# Fitting an antibody to a STAS domain helix

An aspartate sits near the end of a helix otherwise rich in small and nonpolar residues, its negative charge facing the antibody's loops. It belongs to our target, a STAS domain-containing protein from Streptomyces. Every structure and outcome here is computed, and none comes from a binding experiment.

Target sequence: MPTPHATPASDVAHDPGADAAPGVIVISSCTTLGTTLVVHLAGEIDHYSAAPLRALLASAADIGCTGLVLDTARVAFCDSGFLAVLDRWPRHGRRLRLVNRSRPVQRLLNAAAARQQPSRACAPTSAATS

Starting antibody Fv: VH: QVQLQESGPGLVKPSETLSLTCTVSGFSVSDYDLHWVRQAPGKGLEWLGVIESDGDTNYNTPFTSRLTISVDTSKNQFSLKLSSVTAADTAVYYCARSYSTYLAHWGQGTLVTVSS VL: EIVLTQSPDFQSVTPKEKVTITCRASQSLFFILHWYQQKPDQSPKLLIKHASTLESGIPSRFSGSGSGTDFTLTINSLEAEDAATYYCQQLFSLQMTFGQGTKLEIK

The two are predicted to dock like this:
Amino acid sequence: MPTPHATPASDVAHDPGADAAPGVIVISSCTTLGTTLVVHLAGEIDHYSAAPLRALLASAADIGCTGLVLDTARVAFCDSGFLAVLDRWPRHGRRLRLVNRSRPVQRLLNAAAARQQPSRACAPTSAATS
Amino acid sequence: QVQLQESGPGLVKPSETLSLTCTVSGFSVSDYDLHWVRQAPGKGLEWLGVIESDGDTNYNTPFTSRLTISVDTSKNQFSLKLSSVTAADTAVYYCARSYSTYLAHWGQGTLVTVSS
Amino acid sequence: EIVLTQSPDFQSVTPKEKVTITCRASQSLFFILHWYQQKPDQSPKLLIKHASTLESGIPSRFSGSGSGTDFTLTINSLEAEDAATYYCQQLFSLQMTFGQGTKLEIK
């Protein structure tokens, strides 16, 4: 329906910390290959359940990792909380690669890409450069 | 040159609100996640909560109904309010700045005693 | 909530001895575990970040190891000024927690 991705953060059903059910994320494995972190994700990713992923990525950046591979095959749900993670990592020239994208992940990325398109009504030229 | 300094009353009566301010220098309060941690006499460290650089707050679960952490960017300060205090809230209160997932910079701490 | 359990709670030690302190987490933290030293009447001081990375200015007699759920802080050849309480800490979730502390005293 037209409201699911526009739904307020209050649609989270219960306390994420006390109720860490198997379907709540998240990091099923993490391996370092040189300066690249390879992370396998699973379950449902929102602002609350992404906290361990944010901590891992912040720590990886701090120890000098410059690349990130996220395997998202087992991600059953994700929203703007996951998108915020994906937007933040590539800052400062770091590389990000998503592999084995599950359907929810692909839908999120498609929605994000659609929002990046400049409006033709606002400018005579099509896309912004750079 | 990063510095944090706690200030506020050292004595608070039971049932009243404990209010502390952390004045920082060497950085902007809007650029970092900022924490309050306390330590009851002879006890360990207890995390109270954080205000993140985007203004979101996360409080330690037992304190969610009593705790408010806020920032004043114009004064480069952030603050703690803890309502309905009891003797169990007597502690040294620290403000701290996190980087990544650790607290590298701490204030000196200020003792707050809750007593009639 | 991620619980951090330190061992021992207290240890009386002789200078020059090797001291080990452990921290066990209730779930995997990978390498995201940090250690602090707190001397009497002082604020905590960061010693070790990310399980094993020594913070700048910390003497090389301190080291950390471990990953997952089991972490160790080691003091090689204890000095008198190392008498303090030591804490492990995590912020792998939205809730920061500390271990209960390990107090070291000099015999």

Binder residues carry H: or L: for the heavy or light chain, and target residues have no prefix. Numbering is sequential along each chain. Each round edits the working design, the best so far.

## Round 1

H:S100 hydrogen-bonds to the A58 backbone and touches D62, while L:F31 rests on L56, S59 and I63. What happens with H:S100D and L:F31Q?

The predicted loss is large, and no reliable pose emerges. Aspartate probably repels D62, and glutamine may cover the nonpolar patch poorly.

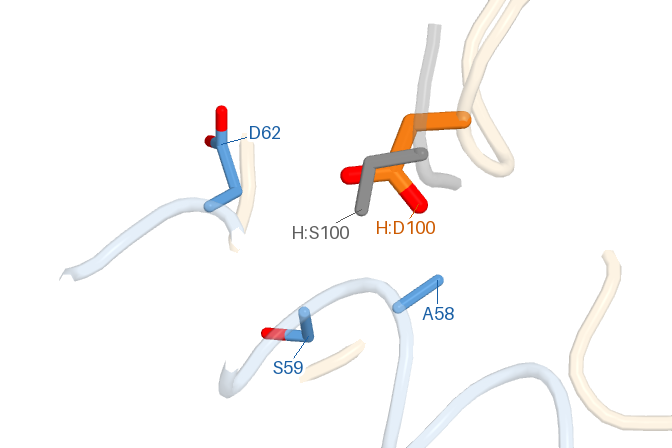
H:S100D near A58, S59 and D62, with the old side chain gray, the new one orange and target residues blue. Throughout, dashed lines are the polar contacts of just the one model drawn; the text goes by what most predictions agree on, which may be fewer bonds.

## Round 2

Suppose H:S100D, again beside A58 and D62, comes with L:L91P, replacing a leucine that grazes A55. How does this pair fare?

The modelled interaction gets much weaker, and the antibody's placement is uncertain. Charge repulsion is again a suspect, though proline could also distort the light chain's third loop.

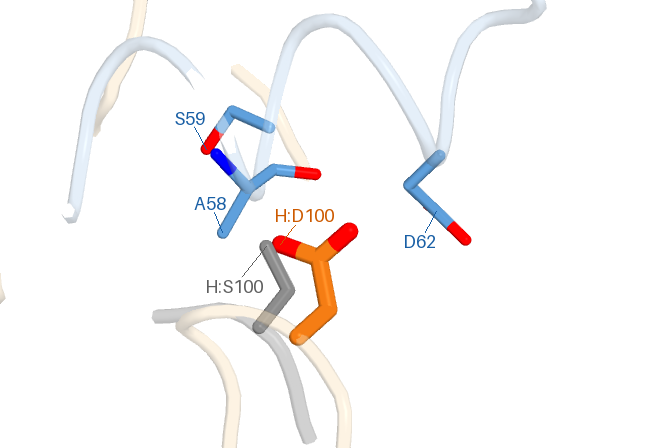
H:S100D with target residues A58, S59 and D62.

## Round 3

H:T101 touches A55 and hydrogen-bonds to S59, and L:F31 covers L56, S59 and I63. What if one grows and the other shrinks, through H:T101F and L:F31V?

Together they are predicted to weaken binding sharply, leaving no trustworthy pose. Phenylalanine lacks threonine's hydroxyl, and valine may be too short to span the patch.

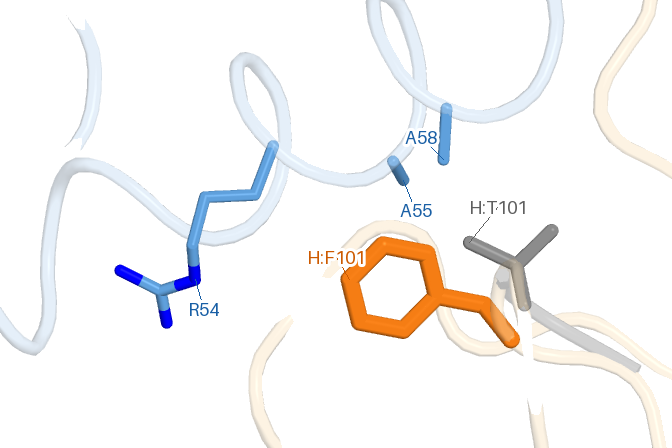
H:T101F near target R54, A55 and A58, with the old binder overlaid on the new pose.

## Round 4

L:H50 lies against S59 and I63 and hydrogen-bonds to D62. What follows from pairing L:H50D with H:S100L, at the serine contacting A58 and D62?

A large predicted loss follows, with no dependable contacts to inspect. An acid beside D62 is probably unwelcome, and leucine may crowd the helix.

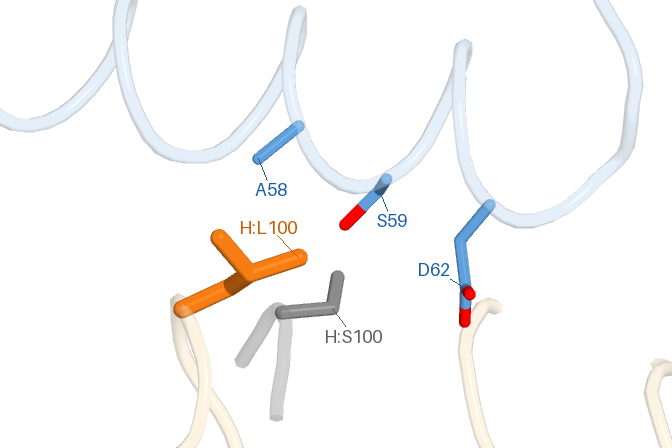
H:S100L beside target A58, S59 and D62.

## Round 5

L:F30 reaches I27, S29 and C30, while L:I32 meets L56 and S59. How does the interface take L:F30I and L:I32W?

Predicted binding weakens greatly, and the complex has no convincing arrangement. Tryptophan may be too bulky against the helix, or isoleucine may lack the old ring's reach.

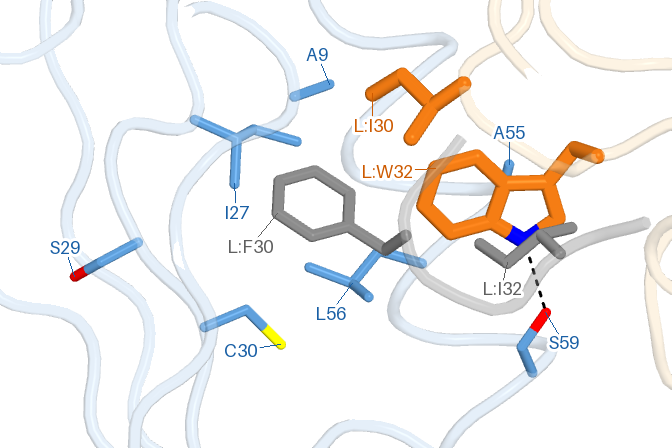
L:I32W and L:F30I among target A9, I27, S29, C30, A55, L56 and S59.

## Round 6

L:L94 touches Y48 and A51, and H:S100 still contacts A58 and D62. What would you expect from H:S100A with L:L94W?

This is a predicted gain, and both edits enter the working design. H:A100 nestles against A58 and D62. L:W94 contacts H47, Y48, A51 and R54, hydrogen-bonding to the backbones of the first two. Elsewhere, H:E52 forms a salt bridge with R54, and L:I32 and L:F92 reach A55.

Small size seems to matter more than a hydroxyl at H:100. The broad tryptophan ring may help too, but the credit cannot be divided.

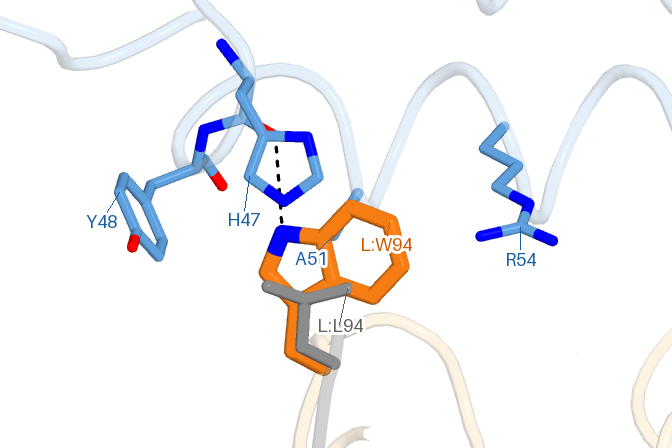
L:L94W with target H47, Y48, A51 and R54, the old binder superimposed on the new pose.

## Round 7

L:F30 now rests on I27 and C30, and L:S93 only brushes A51. Where do L:F30V and L:S93I take us?

They bring a large predicted loss and no credible pose. Both rounds that shrink L:F30 go badly, suggesting that its reach matters, although each includes a second edit.

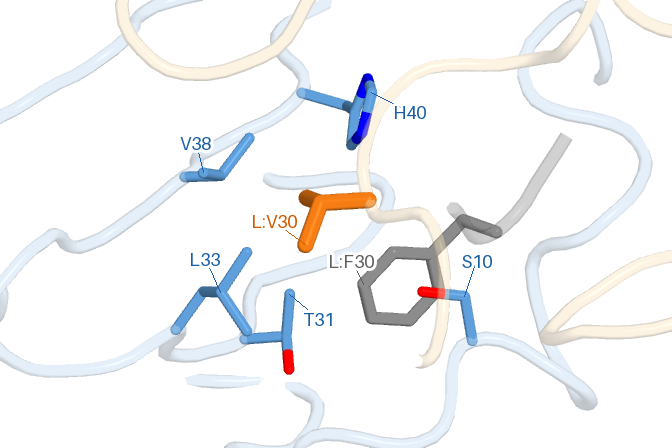
L:F30V with target S10, T31, L33, V38 and H40, the old binder overlaid on the new pose.

## Round 8

L:T53 has no consistent target contact, and L:L91 hardly reaches A55. What do L:T53I and L:L91Y do?

The modelled interaction gets stronger, so both are kept. L:I53 meets I63, while L:Y91 lies against R54 and hydrogen-bonds to it through its own backbone. The L:S93 backbone also bonds to R54, and H:D33 forms a salt bridge with R88. The H:E52 bridge to R54 and the H:T101 bond to S59 disappear.

Extra nonpolar cover on I63 plausibly helps, as may the rearranged polar contacts.

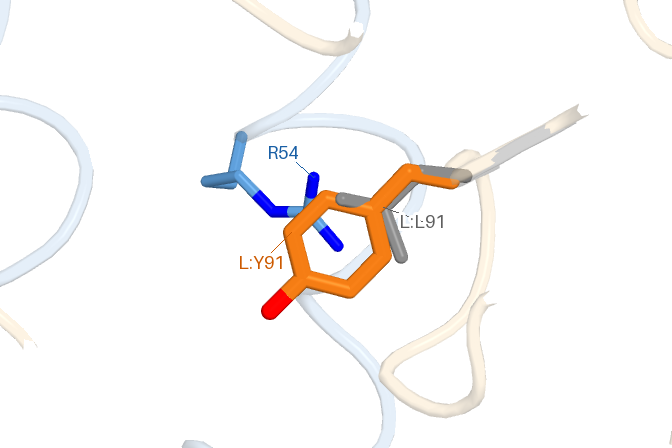
L:L91Y next to target R54.

## Round 9

H:Y102 touches and hydrogen-bonds to D62, while L:I32 contacts A55, L56 and S59. Which way do H:Y102K and L:I32V move things?

They are predicted to strengthen binding, and both join the working design. H:K102 forms a salt bridge with D62, and L:V32 retains L56 and S59. L:F30 picks up S29, and L:F31 adds L37 and A60, although L:Y91 leaves R54 and the H:D33 bridge to R88 opens.

Charge pairing is a likely contributor, and the smaller valine may let neighboring rings settle closer.

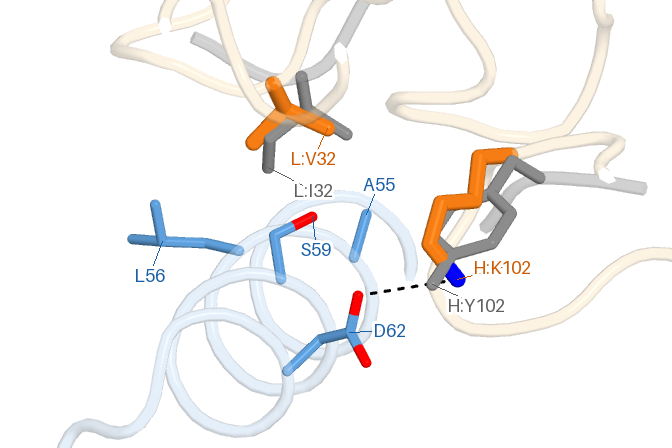
L:I32V and H:Y102K with target A55, L56, S59 and D62.

## Round 10

L:F30 now covers I27, S29, C30 and L56, and L:F92 covers P52, A55 and L56. What comes of L:F30Y with L:F92L?

The result is a predicted loss. In a shifted pose, L:Y30 hydrogen-bonds to the I27 backbone but gives up S29, and L:L92 keeps only P52. L:F31 loses L37, and L:H50 loses a hydrogen bond it had been making to S59. The new bond apparently cannot repay the thinner packing.

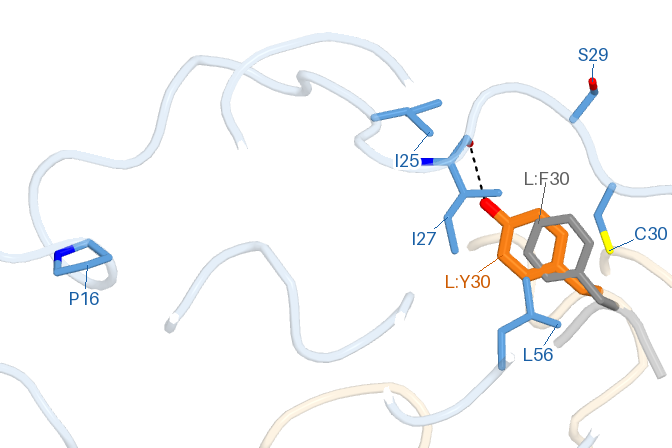
L:F30Y among target P16, I25, I27, S29, C30 and L56.

## Round 11

L:H50 hydrogen-bonds to S59 and D62 and touches I63. What if L:H50R accompanies L:F92L, which replaces the ring over P52, A55 and L56?

The modelled interaction gets far weaker, with no well-defined pose. Arginine's charge should suit D62, but it may not fit where the compact histidine does. The leucine could share the blame.

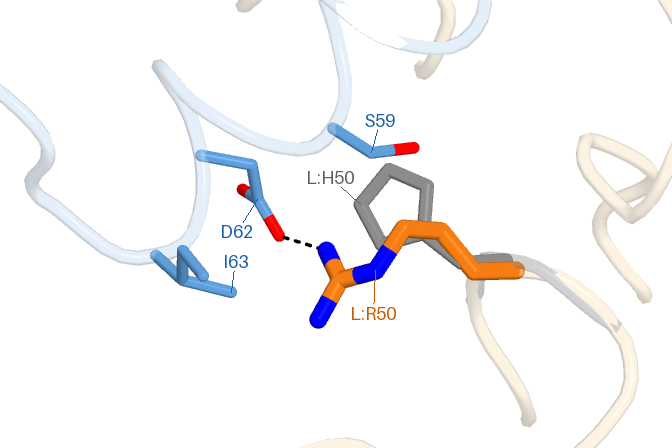
L:H50R near target S59, D62 and I63, with the old binder laid over the new pose.

## Round 12

H:K102Y returns tyrosine to the position bridging to D62, and L:F92L again changes the contact with P52, A55 and L56. What is your guess?

The predicted loss is large. H:Y102 hydrogen-bonds to D62, L:L92 keeps the ring's partners, and L:W94 regains R54. The L:F31 contact with L37 and the L:H50 bond to S59 vanish. Losing the charge pair may contribute, but its effect is not isolated.

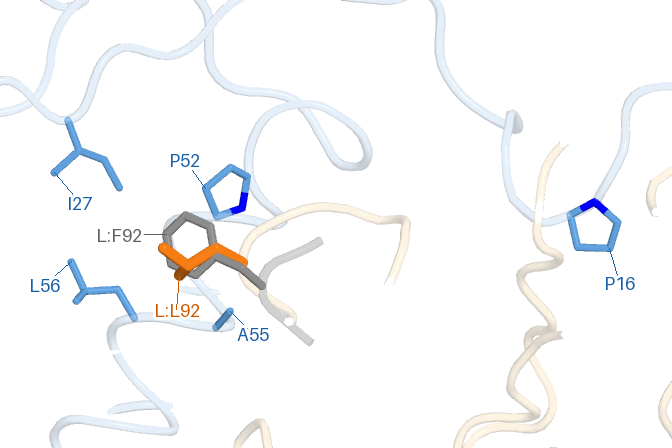
L:F92L with target P16, I27, P52, A55 and L56.

## Round 13

And if H:K102R offers D62 a different positive partner, alongside L:F92L over P52, A55 and L56?

This too is predicted to weaken binding greatly. H:R102 preserves the salt bridge and L:L92 the same neighbors, but the pose moves. H:A100 leaves A58, L:F31 leaves L37, and L:H50 loses its S59 bond. A salt bridge alone seems insufficient, so shape at either edited position may matter.

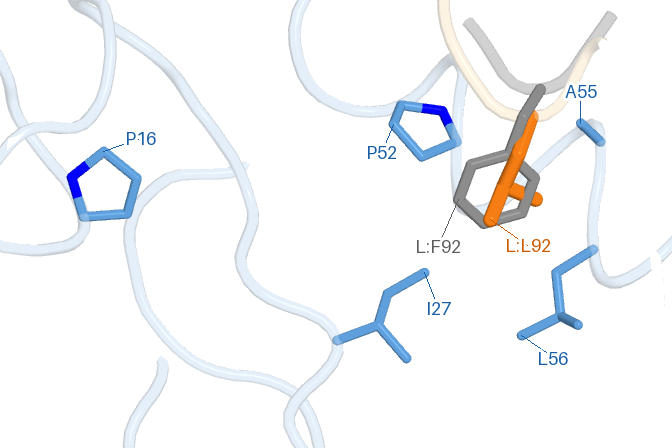
L:F92L beside target P16, I27, P52, A55 and L56.

## Round 14

L:Y91 now only skims A55. How does L:Y91E fare when combined with L:F92L next door, at the contact with P52, A55 and L56?

We get another large predicted loss. L:E91 still skims A55, while L:L92 loses it. Once more, L:F31 parts from L37 and the L:H50 bond to S59 breaks. An unpaired charge near this nonpolar surface may add to the cost of looser packing.

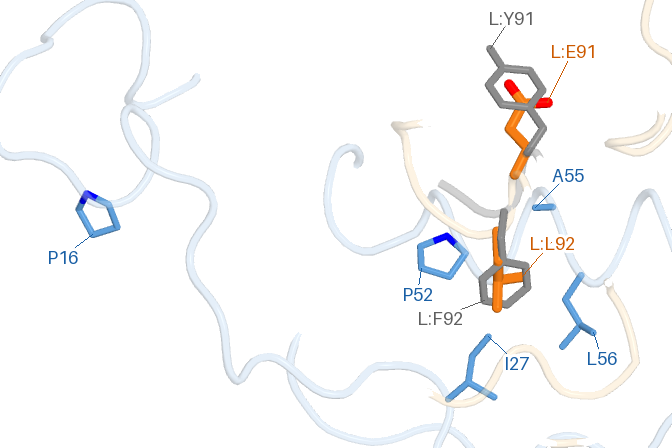
L:F92L and L:Y91E with target P16, I27, P52, A55 and L56.

## Round 15

L:W94 touches H47, Y48 and A51 and bonds to the Y48 backbone, while L:F92 spans P52, A55 and L56. What happens with L:F92I and L:W94L?

Predicted binding is about unchanged, and the working design stays. L:I92 keeps P52 and A55, L:L94 keeps only A51, and L:F30 loses S29. The contacts do not explain this tolerance. L:F31 also loses L37, and L:H50 its S59 bond, so those changes alone cannot account for the earlier losses.

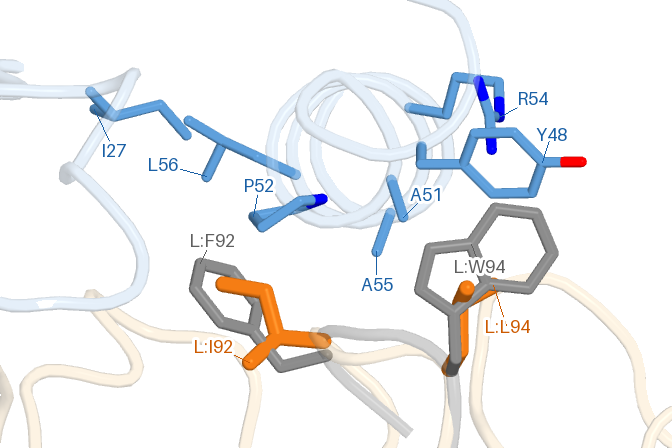
L:F92I and L:W94L among target I27, Y48, A51, P52, R54, A55 and L56.

## What this target wants

The best design comes from round 9 and is predicted to bind far better than the start. It carries H:S100A, H:Y102K, L:I32V, L:T53I, L:L91Y and L:L94W.

Final sequence: VH: QVQLQESGPGLVKPSETLSLTCTVSGFSVSDYDLHWVRQAPGKGLEWLGVIESDGDTNYNTPFTSRLTISVDTSKNQFSLKLSSVTAADTAVYYCARSYATKLAHWGQGTLVTVSS VL: EIVLTQSPDFQSVTPKEKVTITCRASQSLFFVLHWYQQKPDQSPKLLIKHASILESGIPSRFSGSGSGTDFTLTINSLEAEDAATYYCQQYFSWQMTFGQGTKLEIK

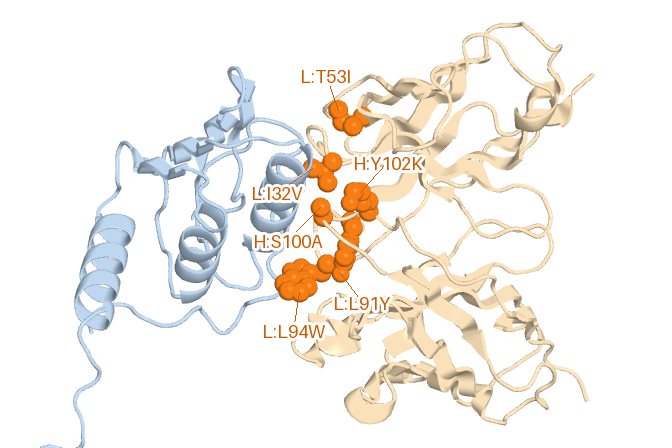
The final complex, with the target pale blue, the binder pale orange and side chains that differ from the start as orange spheres.

Because the edits came in pairs, preferences at single positions are inferences. Around D62 and S59, the predictions favor lysine at H:102, histidine at L:50, threonine at H:101 and a small neutral residue at H:100, with H:Y99 resting against D62. On the largely nonpolar surface from I27 across L56 to I63, they favor phenylalanines at L:30 and L:31, a compact side chain at L:32 and isoleucine at L:53. Toward P52 and Y48, L:F92 and L:W94 carry the interface, although isoleucine and leucine, respectively, do about as well together.

The predictions argue against acids near D62 or at L:91, bulk at H:100, H:101 or L:32, arginine at L:50, and smaller residues at L:30 or L:31. They also disfavor leucine at L:92, which accompanies a predicted loss in every pairing tried.